# Mutating a nanobody against a BolA family regulator

The target was a BolA family transcriptional regulator from a Marinimicrobia bacterium.

Target sequence: MISEIEDLIKSKMNIVKISIADFSNNHKNHPGNSGGGHYQAVIISDDFKGLSLLERHKKIYSILGDLMQNEIHAFSMKTYTSDEFKNLDAQN

Starting nanobody, numbered sequentially rather than by an antibody scheme: EVQLVESGGGLVQPGRSLTLSCAASGFISSFDNLGWYRQAPGKQRELVAAIIILIPNYADSVKGRFTISRDNAKNSIYLQMNSLRPEDTALYYCAASDYSTRRSYWGQGTQVTVSS

Computed backbone of the complex, before any changes:
């Protein structure tokens, strides 16, 4: 599922770097009840330039499309342009 | 090629703290994801905490209690576990992965047992 999500996003955007972690197994036994995955992502792309955080999130959710309704229960993300990420990295 | 070795596990009482360490034979700075997983008896392995491209992330069950960190100079990854509960009892694994190669490396695990 992570590879599928990454490939879909990369097919629609120019991605500098993306990484996704799967937190789906953290809460429950799974006999007969897996509804959808819980993911946390960091996405770096200059396609985010000029977009608010809300607009960036809407862009990603639009790309994910049916996965958000069928396969993904929660998709949490942090989004950066290259410049924003360099500023964050420099503070550490 | 890269070996990860966990340490710091043990038997502790509820409410106490432990620090897990993971020593790597390769440079941890070359990995995009550094994480701690755990597996309790009869359960699937689950991701507890991860540093995703410099950003720490946590499972909801451990937020506010666990802190993941790394020390590139010591080539090590840490998990500070505070306010431990019996449900934190598990075998804890250190893992590292690289986005570009899709390779993952795992340690053999260190046991944490929280019991009165």
């Amino acid at each position: 599922m992570i590879s599928e999500i990454e490939d879909l996003i990369k097919s629609k955007m120019n991605i500098v770097k993306i990484s996704i972690a799967d937190f789906s197994n953290n809460h429950k036994n799974h006999p007969g009840n897996s509804g959808g995955g819980h993911y946390q992502a960091v996405i770096i792309s200059d396609d985010f330039k000029g977009l608010s955080l809300l607009e960036r999130h809407k862009k990603i959710y639009s790309i994910l499309g049916d996965l958000m309704q069928n396969e993904i229960h929660a998709f949490s993300m942090k989004t950066y342009t290259s410049d924003e990420f360099k500023n964050l990295d420099a503070q550490n | 090629e890269v070996q990860l070795v966990e340490s710091g596990g043990g038997l502790v009482q509820p409410g106490r703290s432990l620090t897990l360490s993971c020593a790597a034979s390769g440079f941890i700075s070359s990995f995009d994801n550094l994480g701690w997983y755990r597996q309790a008896p009869g359960k699937q392995r689950e991701l507890v905490a991860a540093i995703i491209i410099l950003i720490p992330n946590y499972a909801d069950s451990v937020k506010g209690r666990f802190t993941i960190s790394r020390d590139n100079a010591k080539n090590s990854i840490y998990l500070q576990m505070n306010s431990l509960r019996p449900e934190d009892t598990a075998l804890y694994y250190c893992a590292a992965s690289d986005y570009s190669t899709r390779r993952s490396y795992w340690g053999q695990g260190t046991q944490v047992t929280v019991s009165s």

All complexes were modelled, and all binding outcomes were predicted rather than measured.

## Round 1: Asp32→Gln and Tyr99→Phe

The binder's Asp32, in CDR1, formed a salt bridge with target Lys17, while Tyr99, in CDR3, lay against target Glu6 and Lys10. With Asp32→Gln and Tyr99→Phe, the predicted interface became neither stronger nor weaker, and the starting design remained the parent sequence. Gln32 had no stable partner and Phe99 moved to target Ser19, suggesting that the old contacts were dispensable.

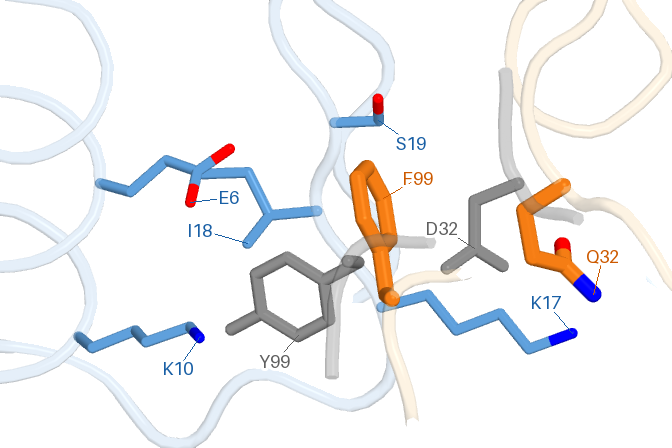
Tyr99→Phe and Asp32→Gln near target Glu6, Lys10, Lys17 and Ser19, with old side chains gray, new ones orange and target residues blue. Here and below, any dashes link polar atoms that lie close in one sampled model; some don't hold up in repeat predictions, and the text doesn't count them.

## Round 2: Asn33→Ser and Arg102→Tyr

Asn33 in CDR1 hydrogen-bonded to target Ser19, and Arg102 in CDR3 formed a salt bridge with target Asp7. The change to serine and tyrosine hurt predicted binding and was discarded. The variant could not be placed reliably, so loss of those polar contacts was only a possible cause.

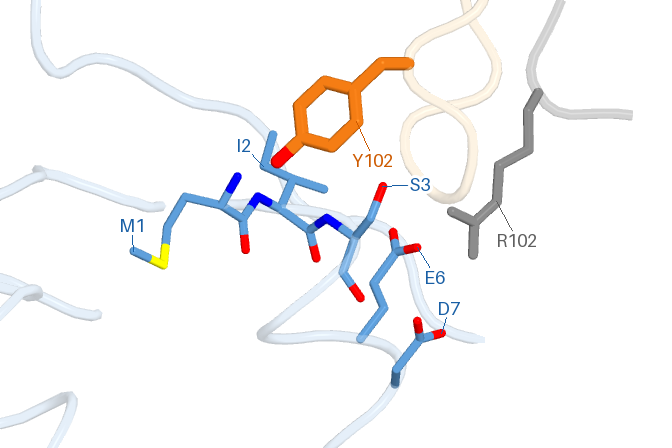
Arg102→Tyr, overlaid on the parent's pose, near target Ser3, Glu6 and Asp7.

## Round 3: Ile53→Leu and Ser100→Asp

Ile53 in CDR2 touched target Lys17, Ile18, Ser19, Val42 and Phe85; Ser100 in CDR3 had no lasting contact. The predicted effect of the mutations was null, and the parent sequence stood. Leu53 kept all those partners except Phe85, and Asp100 grazed target Lys17. One branched hydrophobic side chain apparently substituted for another.

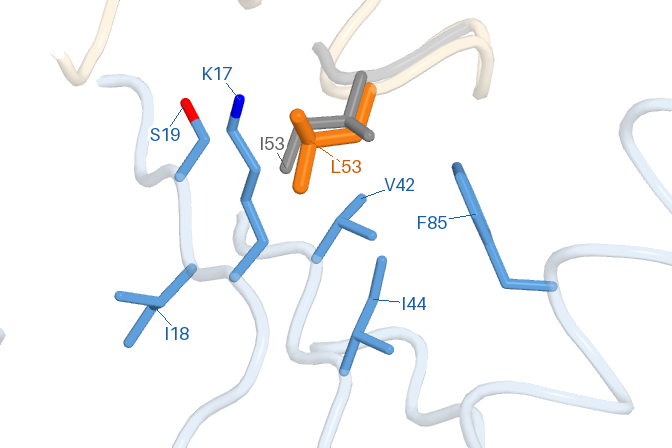
Ile53→Leu among target Lys17, Ser19, Val42 and Phe85.

## Round 4: Tyr58→Leu and Ala59→Tyr

In CDR2, Tyr58 made a backbone hydrogen bond to target Gln40, and Ala59 rested against target Phe23 and Asn26. Under these mutations, the predicted interface became weaker, and neither was kept. No dependable pose emerged, though tyrosine may have been too bulky for alanine's place.

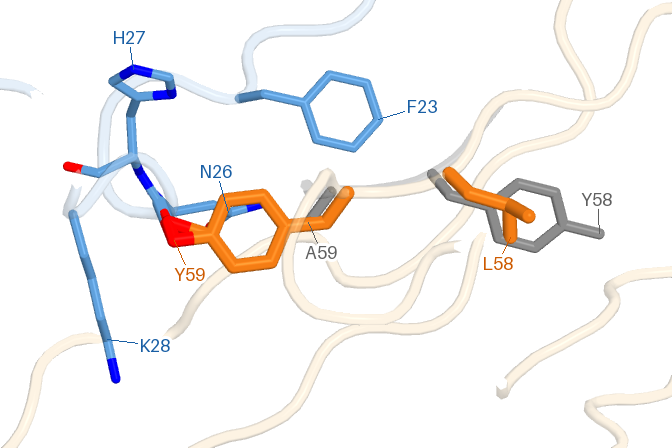
Ala59→Tyr and Tyr58→Leu near target Phe23, Asn26 and His27.

## Round 5: Asp32→Glu and Ala59→Lys

Binder Asp32 paired with target Lys17, and Ala59 touched target Phe23 and Asn26. The change was neutral for predicted binding and was not adopted. Glu32 preserved the salt bridge, while Lys59 lay against Phe23 and hydrogen-bonded to target Asn25. That gain may have been offset in the binder's framework, where Glu46 lost contact with target Asn25 and Asn26, and Leu47 lost its backbone bond to Asn26.

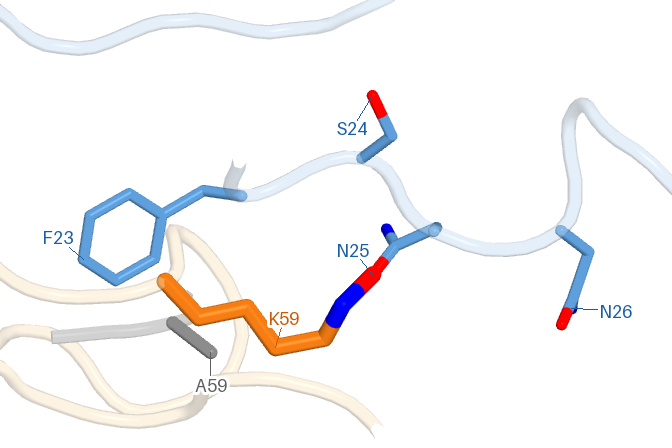
Ala59→Lys beside target Phe23, Asn25 and Asn26.

## Round 6: Tyr58→Phe and Ala59→Tyr

Binder Tyr58 had its backbone bond to target Gln40, and Ala59 its contacts with target Phe23 and Asn26. The computed effect on binding was unfavorable, so the pair was dropped. The pose was uncertain. Ala59→Tyr, shared with round 4, was the likelier cause, although it was never tested alone.

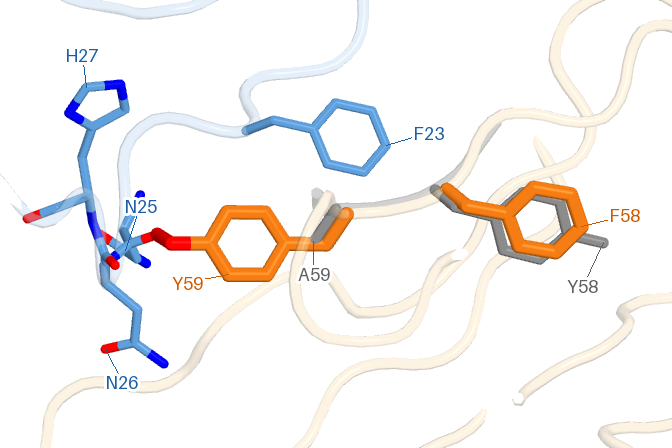
Ala59→Tyr and Tyr58→Phe near target Phe23, Asn25 and Asn26.

## Round 7: Ala59→Arg and Arg102→Tyr

Binder Ala59 sat against target Phe23 and Asn26, while Arg102 paired with target Asp7. With both replaced, the modelled interface became weaker, and the parent sequence stayed. There was no trustworthy pose to distinguish crowding at position 59 from a lost charge pair at 102.

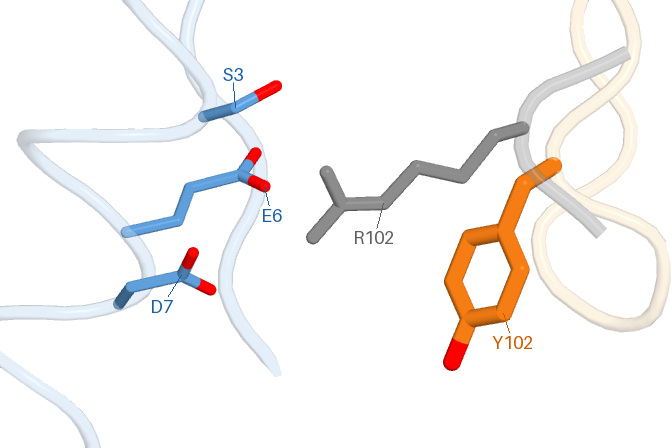
Arg102→Tyr, superimposed on the parent's pose, beside target Ser3, Glu6 and Asp7.

## Round 8: Asn33→Ala and Tyr99→Ser

Binder Asn33 bonded to target Ser19, and Tyr99 leaned on target Glu6 and Lys10. Shrinking both was predicted to be neutral for binding, and neither mutation was retained. Ala33 only brushed Ser19, Ser99 skimmed target Glu6 and Ile18, and binder Asp32 lost its salt bridge. Neither original side chain seemed essential.

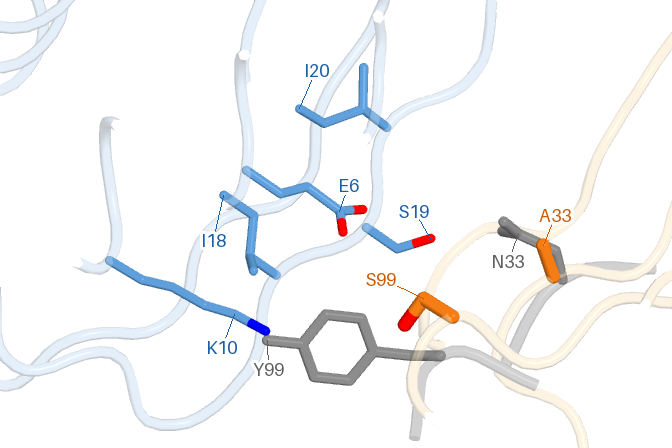
Tyr99→Ser and Asn33→Ala near target Glu6, Lys10, Ile18 and Ser19.

## Round 9: Ile52→Phe and Tyr99→Asp

Ile52 in CDR2 lay across the target's strands at Ser19, Ala21 and Val42; binder Tyr99 touched target Glu6 and Lys10. The predicted effect was strongly unfavorable, and the variant was discarded. It had no reliable pose. A rigid ring might have fitted poorly against the strands, but this round could not separate the mutations.

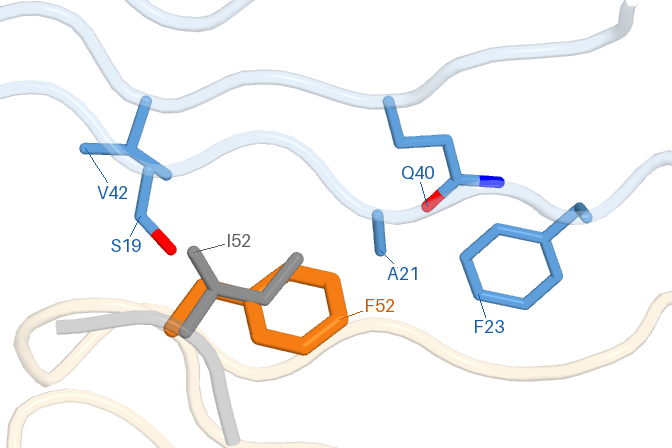
Ile52→Phe facing target Ser19, Ala21, Gln40 and Val42.

## Round 10: Asn33→Arg and Tyr58→Trp

Binder Asn33 hydrogen-bonded to target Ser19, and Tyr58 made its backbone bond to target Gln40. Under these mutations, the computed interface became weaker, leaving the parent sequence unchanged. Both added bulk, but the binder's placement was too uncertain to establish crowding.

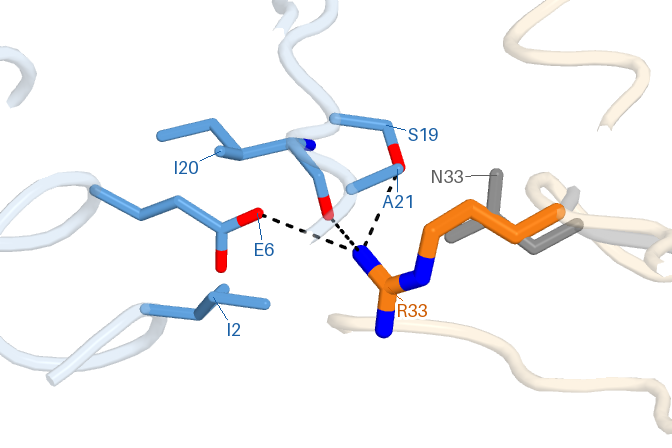
Asn33→Arg near target Glu6, Ser19 and Ala21.

## Round 11: Asn57→Met and Tyr99→Asp

Asn57 in CDR2 touched target Phe23 and Gln40, and binder Tyr99 touched target Glu6 and Lys10. The change helped predicted binding greatly, and this variant became the parent sequence.

Met57 kept both partners and added target Ala41. Asp99 hydrogen-bonded to target Ser19, despite sitting near the like charge of Glu6. Either that bond or the removal of a polar amide at 57 could have contributed. Because Asp99 was tolerated here, suspicion for round 9 shifted toward Phe52.

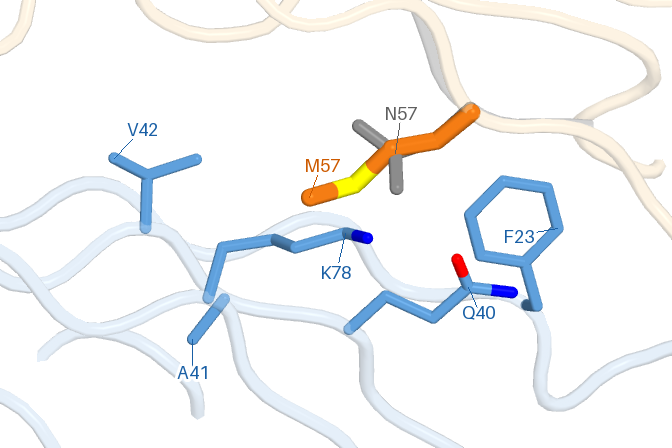
Asn57→Met among target Phe23, Gln40, Ala41 and Lys78.

## Round 12: Asn33→Ile and Ile53→Leu

Binder Asn33 bonded to target Ser19, while Ile53 spanned target Lys17 to Ser19, Val42 and Phe85. The predicted effect was favorable, and both mutations entered the parent sequence.

Ile33 rested on target Ala21, and Leu53 kept all the old partners except Ile18. Nearby, binder Ile52 reached target Gln40, and Met57 traded target Phe23 for Lys78. Since Leu53 had appeared in a neutral pair, hydrophobic contact at 33 was the more plausible source of the gain.

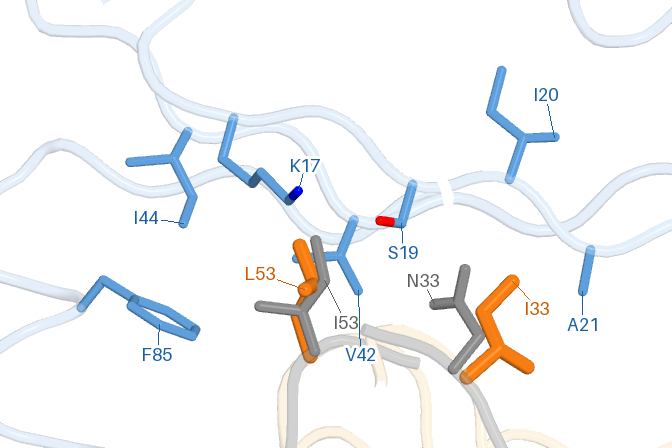
Ile53→Leu and Asn33→Ile against target Lys17, Ser19, Ala21, Val42 and Phe85.

## Round 13: Met57→Leu and Arg102→Gln

Binder Met57 contacted target Gln40 and Lys78, while Arg102 now only grazed target Ser3 and Glu6. With these mutations, the predicted interface became weaker, and both were dropped. Leu57 kept the same partners, and Gln102 had no stable one. Framework residues Gln44, Arg45 and Glu46 lost contacts with target Lys28, Asn25 and Asn26, respectively, perhaps reflecting a shift of the binder.

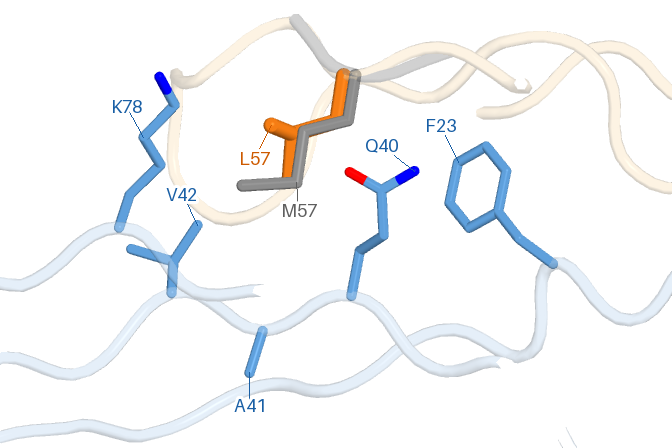
Met57→Leu near target Phe23, Gln40 and Lys78.

## Round 14: Met57→Gly and Arg103→Lys

Binder Met57 lay against target Gln40 and Lys78; Arg103 in CDR3 had no persistent contact. The change helped predicted binding, and both mutations were carried forward.

Gly57 only skimmed target Phe23 and Gln40, and Lys103 remained unengaged, so their own contacts did not explain the gain. Elsewhere, binder Ile33 reached target Ser19, and Asp99 formed a salt bridge with target Lys17. Glycine may have let the loops settle more closely.

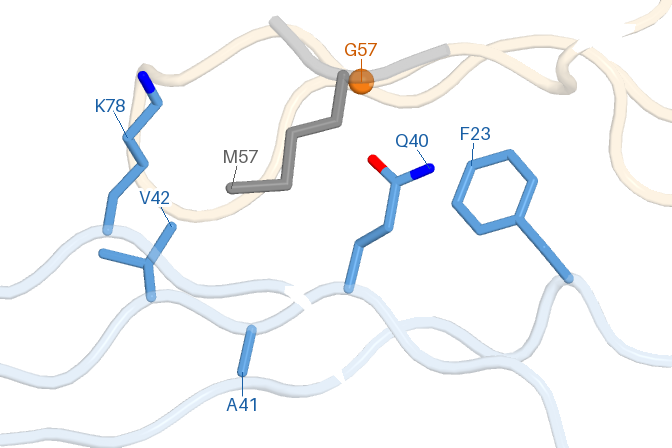
Met57→Gly beside target Phe23, Gln40 and Lys78.

## Round 15: Leu54→Arg and Gly57→Leu

Leu54 in CDR2 touched Phe85 and Asp89 on a target helix, and binder Gly57 brushed target Phe23 and Gln40. The computed effect was unfavorable, and the parent sequence stood.

Arg54 kept both partners and added a salt bridge to Asp89, while Leu57 reached target Gln40 and Lys78. However, binder Ile33, Ile52 and Leu53 lost contact with target Ser19, Gln40 and Phe85, respectively. The new charge pair apparently did not compensate for the disturbed packing.

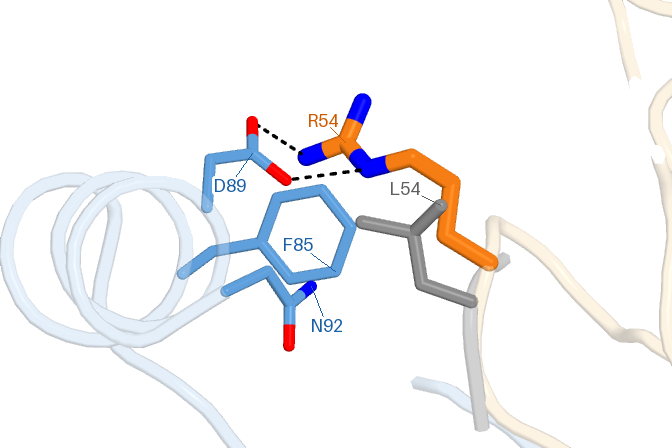
Leu54→Arg beside target Phe85, Asp89 and Asn92.

## Round 16: Ile52→Phe and Tyr58→Asn

Binder Ile52 covered target Ser19, Ala21, Gln40 and Val42, and Tyr58 made the backbone bond to Gln40. Under these mutations, the predicted interface became much weaker, and neither was kept.

Asn58 preserved that bond, and Phe52 even added target Ala41, but binder Ile33 and Asp99 lost their packing and hydrogen bond, respectively, with target Ser19. Together with round 9, this suggested that the ring displaced its neighbours.

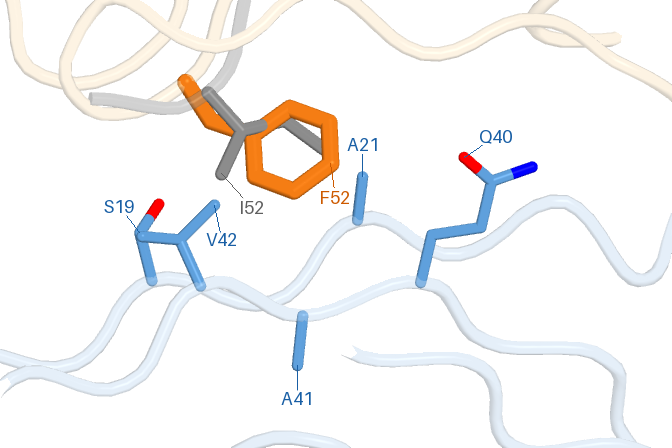
Ile52→Phe against target Ser19, Ala21, Gln40, Ala41 and Val42.

## The final design

The best design came from round 14 and carried Asn33→Ile, Ile53→Leu, Asn57→Gly, Tyr99→Asp and Arg103→Lys. It was predicted to bind far better than the start, with a confidently modelled interface.

Final sequence: EVQLVESGGGLVQPGRSLTLSCAASGFISSFDILGWYRQAPGKQRELVAAIILLIPGYADSVKGRFTISRDNAKNSIYLQMNSLRPEDTALYYCAASDDSTRKSYWGQGTQVTVSS

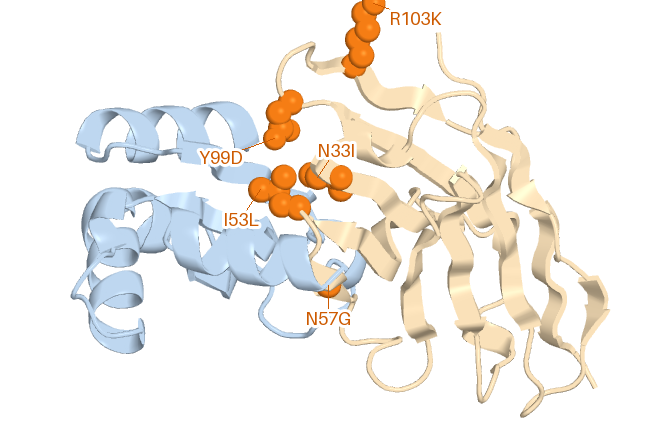
The final complex, with the target pale blue, the binder pale orange and mutated side chains as orange spheres.

## What this target wanted from a binder

The predictions favored aliphatic side chains at binder positions 33, 52 and 53, covering the target's strands around Ser19, Ala21 and Val42. Binder Leu54 and Ile55 extended this patch to target Phe85 and Tyr80.

Polar contacts surrounded it. The binder's acidic Asp32 and Asp99 paired with target Lys17, and Asp99 also hydrogen-bonded to Ser19. Binder Arg102 bonded to target Ser3, while Arg45, Leu47 and Tyr58 made backbone bonds to target Asn25, Asn26 and Gln40. Near target Phe23, the best design used small residues, Gly57 and Ala59.

The predictions argued most strongly against phenylalanine at binder position 52, and also against tyrosine at 59, leucine at 57 and replacing Arg102. Because mutations always came in pairs, these preferences remained inferences. Overall, the models favored preserving the packing across the strands over adding contacts that disturbed it.